The target is the cell wall hydrolase SleB domain-containing protein: MSFLVCWLALTLNIYTEAGGEGTKGMELIADTVVTRVHNKKYPNDICKVVLQPNQFNWTKRLKSKDFNGLLRYQEKVFAERKFGDKERHAYFQAAQIAYKVMKPGYTPKYRYIHFYSGSDKPYWAKGKRAYKYGNHYFLRE

The starting minibinder is: SLLEKMEKYIEQIMDKEDDEAFNKFFDAYLDFLESLRDDDEDDEDYEEKLEDFLEILKDILEE

Predicted complex (target, then binder):
Amino acid sequence: MSFLVCWLALTLNIYTEAGGEGTKGMELIADTVVTRVHNKKYPNDICKVVLQPNQFNWTKRLKSKDFNGLLRYQEKVFAERKFGDKERHAYFQAAQIAYKVMKPGYTPKYRYIHFYSGSDKPYWAKGKRAYKYGNHYFLRE
Amino acid sequence: SLLEKMEKYIEQIMDKEDDEAFNKFFDAYLDFLESLRDDDEDDEDYEEKLEDFLEILKDILEE
Repeated sequence: MSFLVCWLALTLNIYTEAGGEGTKGMELIADTVVTRVHNKKYPNDICKVVLQPNQFNWTKRLKSKDFNGLLRYQEKVFAERKFGDKERHAYFQAAQIAYKVMKPGYTPKYRYIHFYSGSDKPYWAKGKRAYKYGNHYFLRE
Repeated sequence: SLLEKMEKYIEQIMDKEDDEAFNKFFDAYLDFLESLRDDDEDDEDYEEKLEDFLEILKDILEE
């Protein structure tokens, strides 16, 4: 997949997962993806990490995993939502963070590898230490 | 096609590795997406909006 497709997929992932969490929350999500890319248990490609089947729910709405599919998804999302200044700002920040973390030589600030949201702890997180930020819980293992 | 031009122009802008060009591009991209959220969708309006956006991308590239 092209750099453009990967960047746009990461932008949507950051925005969809953490657009309401502020800059740090979005950076935590982006750095989780980057940390996975450097882990042997995951694909070594940002696109493949983001677009893994059943990994991130928003990807289930994609008609195709290419530029056109991502563009059509965005058009649908903008049609469904009333984007105000706050939402536009968060989306712009997600795009800037994605562009930053995809530059050669980028080193993640946060090195968590898993996260979940909400109050229902998934089975794989039971008994493990988690860092809570906003509505997310981040794990190193 | 217009969509193929859009993809190629964006790729060229991002290849510049220029934060100012990136920010100009993405600001225009969001304006384009917001312009499409009207209740009435018309294919002729879509093509016009896409062509307007492509001209902005061309201008960014020619800087």

All structures and binding outcomes here are computed predictions, not measurements.

Q: This mutant of the starting binder has phenylalanine in place of both Met14 and Tyr29, and aspartate in place of Glu17. Met14, in helix 1, touches target Phe3, Trp7 and Tyr99; loop residue Glu17 grazes target Tyr99; Tyr29, in helix 2, meets target Leu71 and hydrogen-bonds to Gln74. Is it an upgrade or a downgrade?

A: A predicted downgrade. Asp17 forms a salt bridge with target Lys103, but Phe14 misses target Tyr99 and Phe29 cannot make the hydrogen bond. Those losses may outweigh the gain.

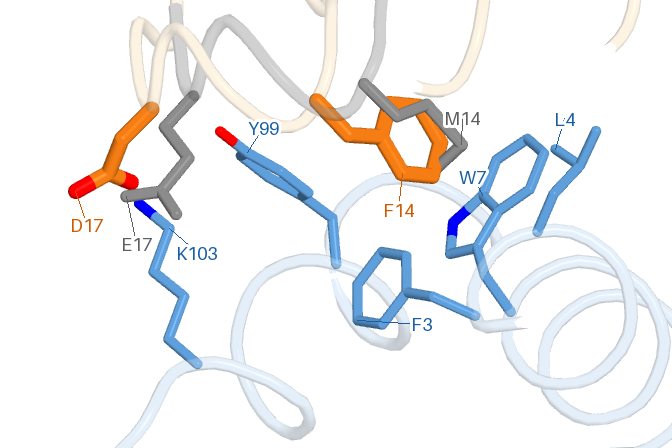
Phenylalanine for Met14 and aspartate for Glu17, old side chains gray and new orange, with target Phe3, Trp7, Tyr99 and Lys103 in blue. The close-ups each come from a single predicted structure, whose polar contacts are dashed; the text goes by what most predictions agree on, which may be fewer bonds.

Q: What does aspartate in place of Glu41, a binder loop residue without lasting target contact, do to binding?

A: Nothing notable; predicted binding holds steady. Asp41 also stays clear of the target, which probably explains why. The starting design remains the current lead.

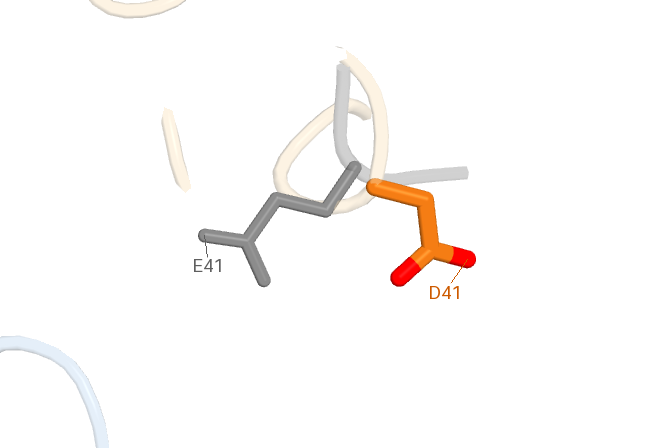
Aspartate for Glu41, with no target residue close enough to draw.

Q: Would phenylalanine alone in place of Met14, which rests against target Phe3, Trp7 and Tyr99, compromise the binder's hold?

A: Yes, the predicted hold weakens. Phe14 keeps target Phe3 and Trp7 but loses Tyr99. In this sequence, flexible methionine may fit among the aromatic rings more easily.

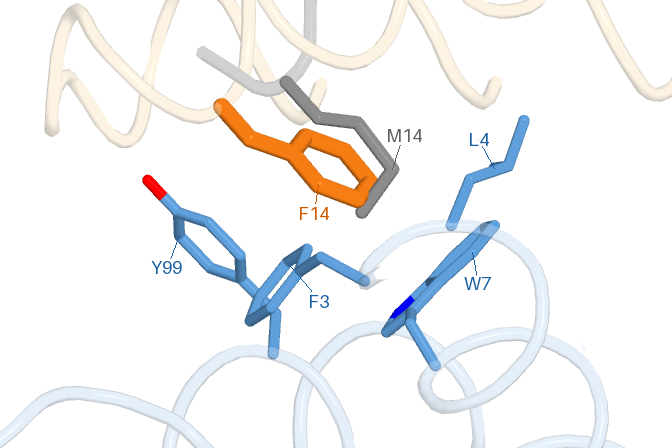
Phenylalanine for Met14, beside target Phe3, Leu4, Trp7 and Tyr99.

Q: Take lysine in place of Glu7, glutamate in place of Asn23 and phenylalanine in place of Tyr29. Glu7 touches target Leu4 and Phe67, while Asn23 and Tyr29 hydrogen-bond to target Gln96 and Gln74, respectively. Could you tell me whether this hurts the interaction?

A: Yes, it is predicted to hurt badly. Lys7 and Glu23 keep their predecessors' contacts, but Phe29 loses target Gln74. The missing hydroxyl is a plausible contributor, though not isolated here.

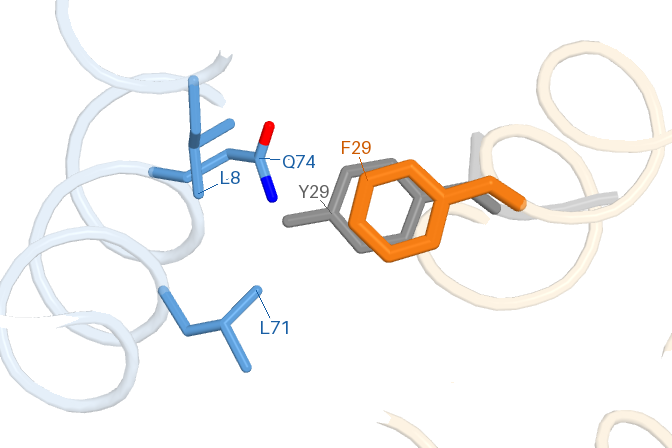
Phenylalanine for Tyr29, near target Leu8, Leu71 and Gln74.

Q: Consider lysine in place of Glu7, phenylalanine in place of Met14 and valine in place of Leu36. Glu7 meets target Leu4 and Phe67, Met14 meets target Phe3, Trp7 and Tyr99, and Leu36, in helix 2, meets target Glu75. Upgrade or downgrade?

A: A predicted upgrade, and all three substitutions enter the current lead. Lys7 keeps the same partners, Val36 has no stable contact, and Phe14 reaches target Leu4 as well as all three aromatics. Phe14 fares worse alone, so its companions may help it settle, or may supply the benefit themselves.

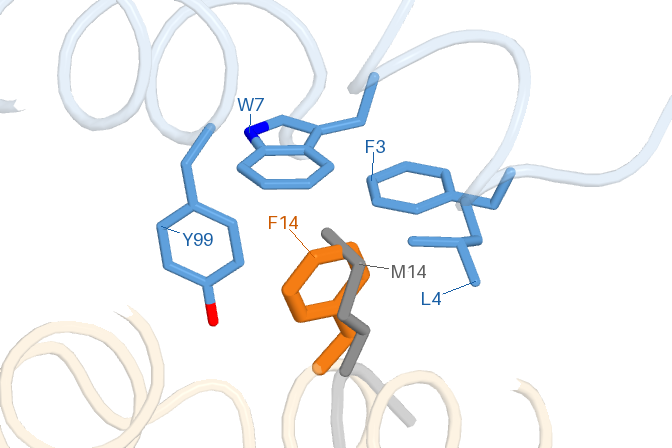
Phenylalanine for Met14, among target Phe3, Leu4, Trp7 and Tyr99.

Q: What does serine in place of Ile10, a helix 1 residue lying against target Leu4, do to binding?

A: It greatly weakens predicted binding. Ser10 still touches target Leu4, but a small polar side chain probably covers it poorly. Farther away, binder Asp27 loses its salt bridge to target Arg88.

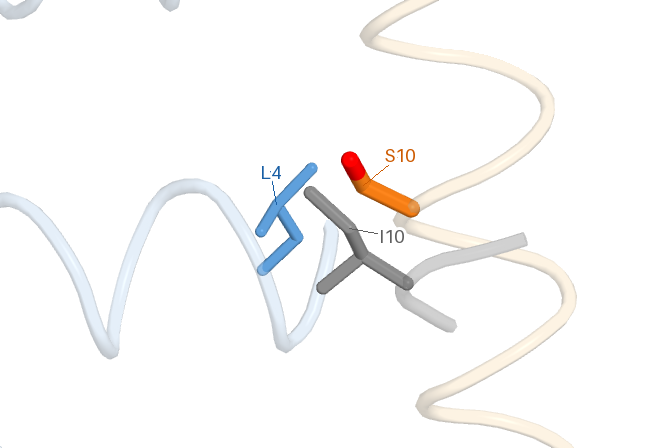
Serine for Ile10, beside target Leu4.

Q: This mutant has alanine in place of Lys7, valine in place of Ile10 and asparagine in place of Asp18. Lys7 touches target Leu4 and Phe67, Ile10 shares that leucine, and loop residue Asp18 grazes target Tyr99. Would the hold suffer?

A: Yes, it is expected to loosen. Val10 meets target Phe3 and Leu4, and Asn18 gains a backbone hydrogen bond with target Tyr99. However, Ala7 only brushes the target and binder Asp19 loses its salt bridge to target Lys103, possibly offsetting those gains.

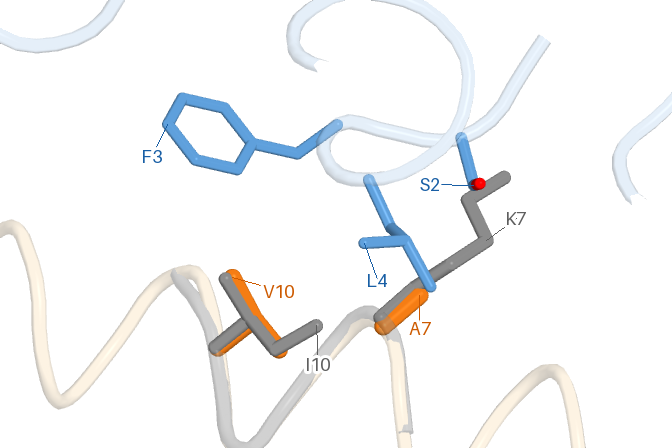
Alanine for Lys7 and valine for Ile10 near target Ser2, Phe3 and Leu4, with the old binder laid onto the new pose.

Q: Is phenylalanine alone in place of Tyr29, which hydrogen-bonds to target Gln74, likely to hurt the interaction?

A: Yes, the modelled interaction weakens. Phe29 lies against target Leu71 and Gln74 without the hydrogen bond. Only a hydroxyl has been removed, which suggests that this polar link matters.

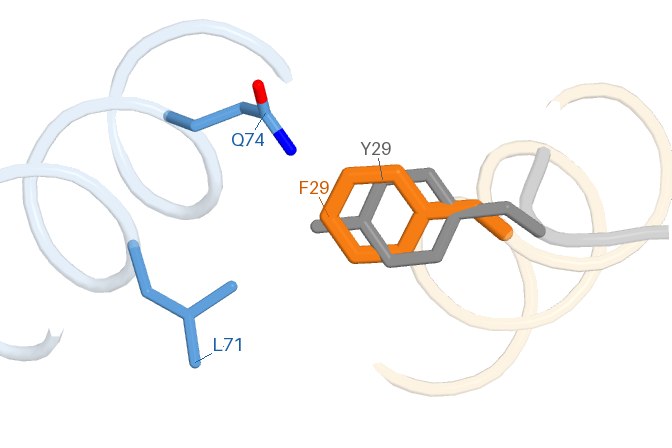
Phenylalanine for Tyr29, beside target Leu71 and Gln74.

Q: Take tryptophan in place of Glu11, alanine in place of Asp18 and histidine in place of Tyr29. Glu11, in helix 1, touches target Leu4, Asp18 skims target Tyr99, and Tyr29 bonds to target Gln74. Is this an upgrade or a downgrade?

A: A large predicted downgrade. The mutant cannot be placed reliably on the target, so contacts offer no explanation.

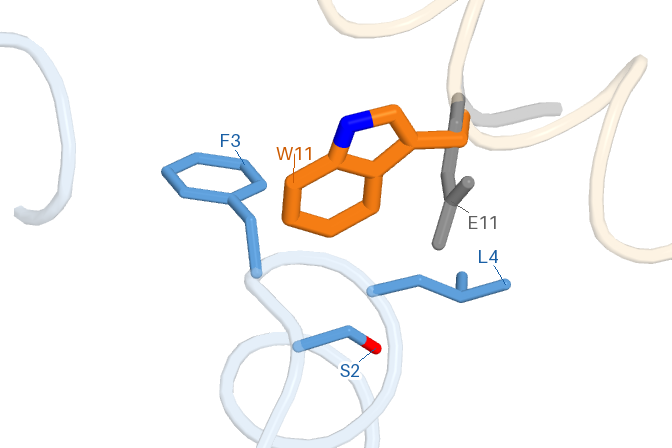
Tryptophan for Glu11 near target Ser2, Phe3 and Leu4, with the mutant laid onto the earlier design's pose.

Q: Consider tyrosine in place of Lys7, histidine in place of Phe14 and leucine in place of Phe22. Lys7 meets target Leu4 and Phe67; Phe14 meets target Phe3, Leu4, Trp7 and Tyr99; Phe22, in helix 2, meets target Trp7, Ala95, Gln96 and Tyr99. What happens to binding?

A: Predicted binding weakens sharply, and the binder sits differently. Tyr7 takes over target Phe3, Trp7 and Tyr99, His14 moves to target Phe92 and Gln96, and Leu22 to target Arg88, His89 and Phe92. The two phenylalanines may help anchor the original arrangement.

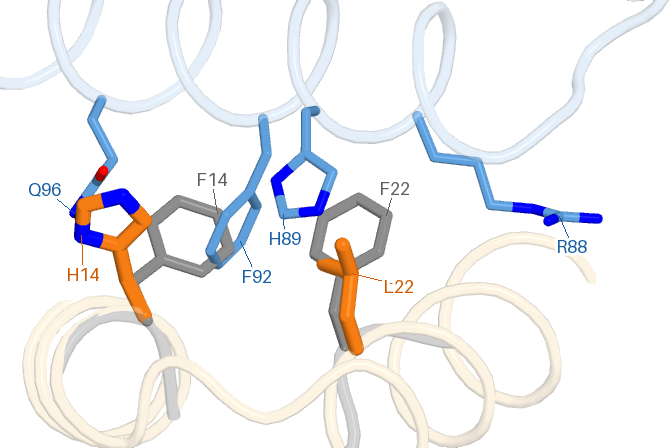
Leucine for Phe22 and histidine for Phe14 near target Arg88, His89, Phe92 and Gln96, with the old binder laid onto the new pose.

Q: This mutant has histidine in place of Asp18, tyrosine in place of Leu30 and asparagine in place of Asp31. Asp18 grazes target Tyr99; in helix 2, Leu30 touches target Arg88 and Tyr91, and Asp31 forms a salt bridge with that arginine. Would the hold be compromised?

A: Yes, severely, by prediction. His18 and Asn31 make no lasting contact, while Tyr30 meets target Arg88 and Phe92. The lost charge and the bulkier ring could both contribute.

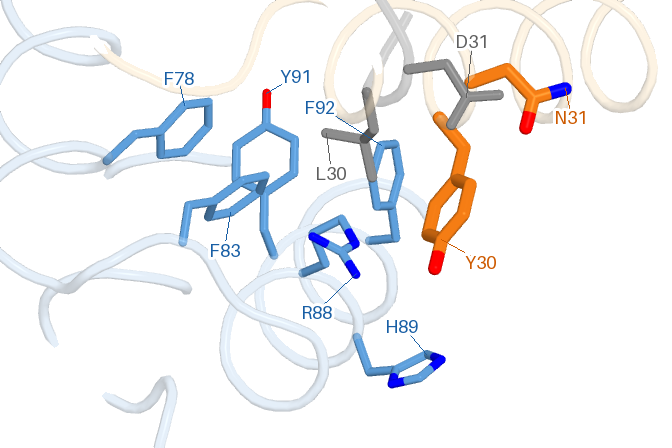
Tyrosine for Leu30 and asparagine for Asp31, near target Phe78, Arg88, Tyr91 and Phe92.

Q: Could you say whether tryptophan in place of Glu17, a loop residue just brushing target Tyr99, hurts the interaction?

A: No, it is predicted to help, and it joins the current lead. Trp17 touches target Phe3, Tyr99, Lys103 and Pro104, and both it and binder Phe14 gain backbone hydrogen bonds with that tyrosine. The broad ring probably covers surface that glutamate leaves exposed.

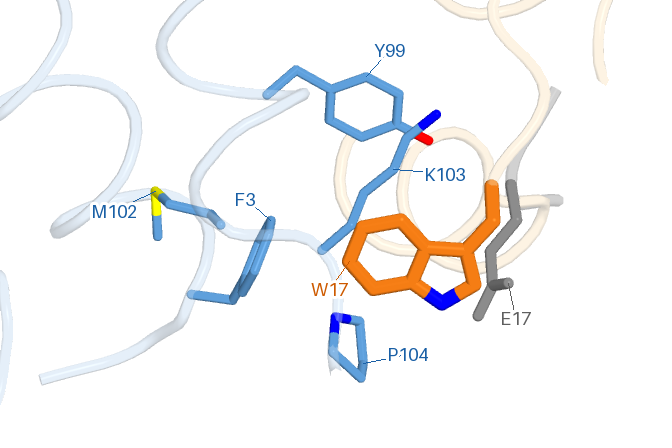
Tryptophan for Glu17, beside target Phe3, Tyr99, Lys103 and Pro104.

Q: Take serine in place of Ile10, glutamate in place of Asn23 and phenylalanine in place of Tyr29. Ile10 touches target Leu4, Asn23 meets target Phe92 and bonds to Gln96, and Tyr29 bonds to target Gln74. Upgrade or downgrade?

A: A computed downgrade. Ser10 keeps its partner, Glu23 loses target Phe92, and Phe29 trades its hydrogen bond for added contact with target Trp7, Leu8 and Leu71. Ser10 and Phe29 each fare worse alone, making them the likely causes.

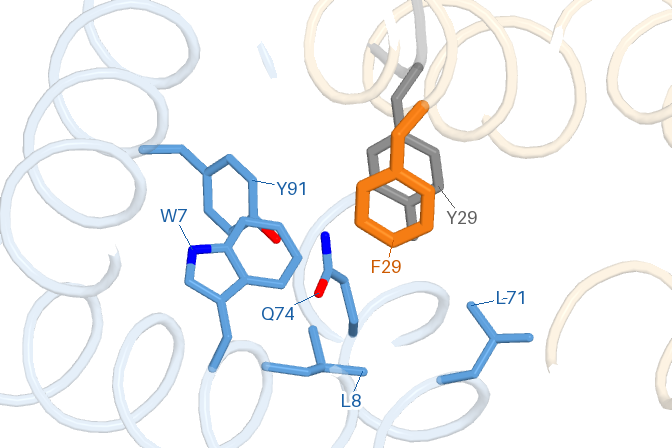
Phenylalanine for Tyr29, among target Trp7, Leu8, Leu71 and Gln74.

Q: Consider tyrosine in place of Trp17, valine in place of Phe26 and histidine in place of Leu33. Trp17 spans target Phe3, Tyr99, Lys103 and Pro104; in helix 2, Phe26 meets target Trp7, Tyr91, Phe92 and Ala95, and Leu33 meets target Phe78. What does this do to binding?

A: It weakens predicted binding. His33 keeps its partner, but Tyr17 loses target Phe3 and Lys103, and Val26 loses target Trp7 and Tyr91. The smaller side chains probably leave hydrophobic surface uncovered.

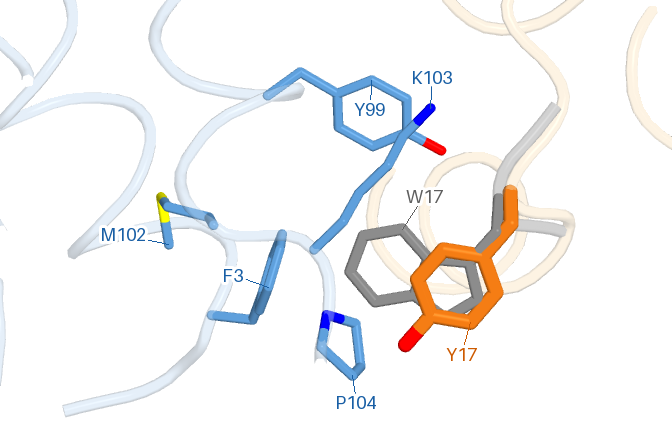
Tyrosine for Trp17, near target Phe3, Tyr99, Lys103 and Pro104.

Q: This mutant has asparagine in place of Leu3, valine in place of Asn23 and tyrosine in place of Asp31. Leu3, in helix 1, skims target Phe67, Asn68 and Leu71, Asn23 bonds to target Gln96, and Asp31 pairs with target Arg88. Would the hold suffer?

A: Yes, the modelled hold is far weaker. Asn3 and Tyr31 have no stable partners, and Val23 retains only target Phe92. Losing a hydrogen bond and a salt bridge together is a likely reason.

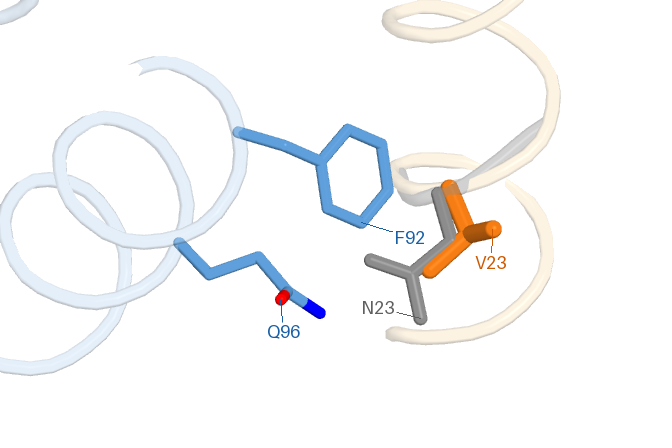
Valine for Asn23, beside target Phe92 and Gln96.

Q: Take isoleucine in place of Phe14, glutamate in place of Asp27 and alanine in place of Arg37. Phe14 touches target Phe3, Leu4, Trp7 and Tyr99; in helix 2, Asp27 pairs with target Arg88, and Arg37 hydrogen-bonds to the backbone of target Phe83. Is this likely to hurt?

A: No, the predicted interaction stays about the same, and the current lead is kept. Ile14 retains the aromatic partners, Glu27 preserves the salt bridge, and Ala37 exchanges the hydrogen bond for contact with target Phe78 and Ala79. Similar chemistry at positions 14 and 27 may explain the tolerance.

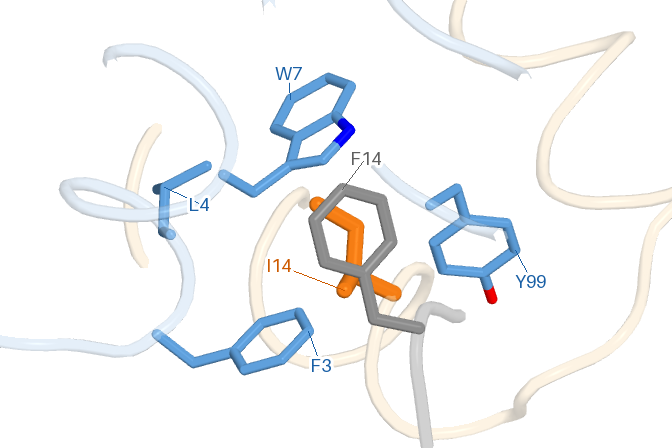
Isoleucine for Phe14, near target Phe3, Leu4, Trp7 and Tyr99.

Q: Consider phenylalanine in place of Trp17, leucine in place of Asp19 and asparagine in place of Leu33. Trp17 covers target Phe3, Tyr99, Lys103 and Pro104; Asp19, in helix 2, pairs with that lysine; Leu33 touches target Phe78. Is this an upgrade or a downgrade?

A: A predicted downgrade. Phe17 no longer reaches target Phe3, Leu19 cannot form the salt bridge, and Asn33 loses target Phe78. Any of these losses could be responsible.

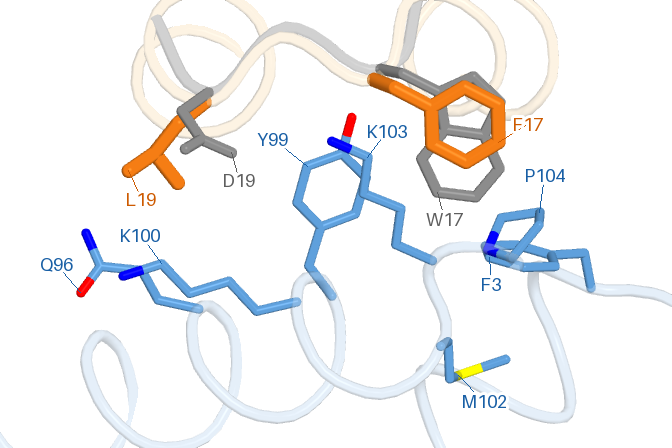
Phenylalanine for Trp17 and leucine for Asp19, near target Phe3, Gln96, Tyr99, Lys103 and Pro104.

The best design overall carries Lys7, Phe14, Trp17 and Val36, and is predicted to bind better than the start, with a confidently modelled interface: SLLEKMKKYIEQIFDKWDDEAFNKFFDAYLDFLESVRDDDEDDEDYEEKLEDFLEILKDILEE

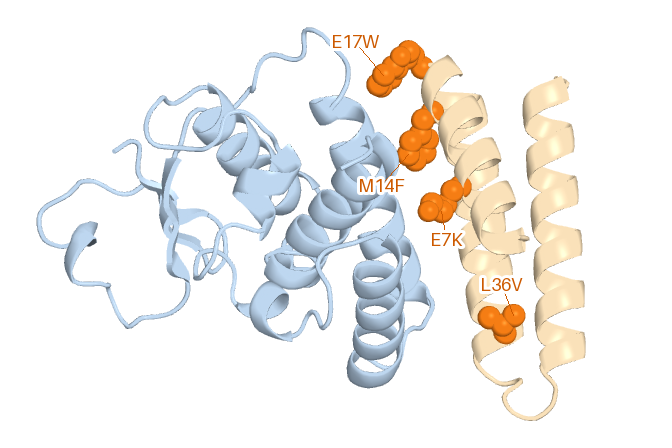
The final complex, target pale blue and binder pale orange, with side chains that differ from the start as orange spheres.

The predictions favor a binder that covers the target's hydrophobic surface. That means isoleucine at position 10 against target Leu4, tryptophan at 17 reaching target Phe3 and Pro104, phenylalanines at 22, 25 and 26 around target Trp7, and leucines at 30 and 33 against target Tyr91 and Phe78. Position 14 suits a sizeable hydrophobic residue, with the best choice depending on the surrounding sequence.

They also favor polar links from binder Tyr29 to target Gln74, from binder Asn23 to target Gln96, from binder Asp19 to target Lys103, and from acidic residues at 27, 31 and 34 to target Arg88. Single substitutions support binder Ile10, Trp17 and Tyr29 most directly; the other preferences rest on contacts or combined substitutions. By these predictions, the things to avoid are serine at 10, removing the hydroxyl at 29, shrinking the aromatics at 17, 22 and 26, and neutralizing the acids at 19 and 31.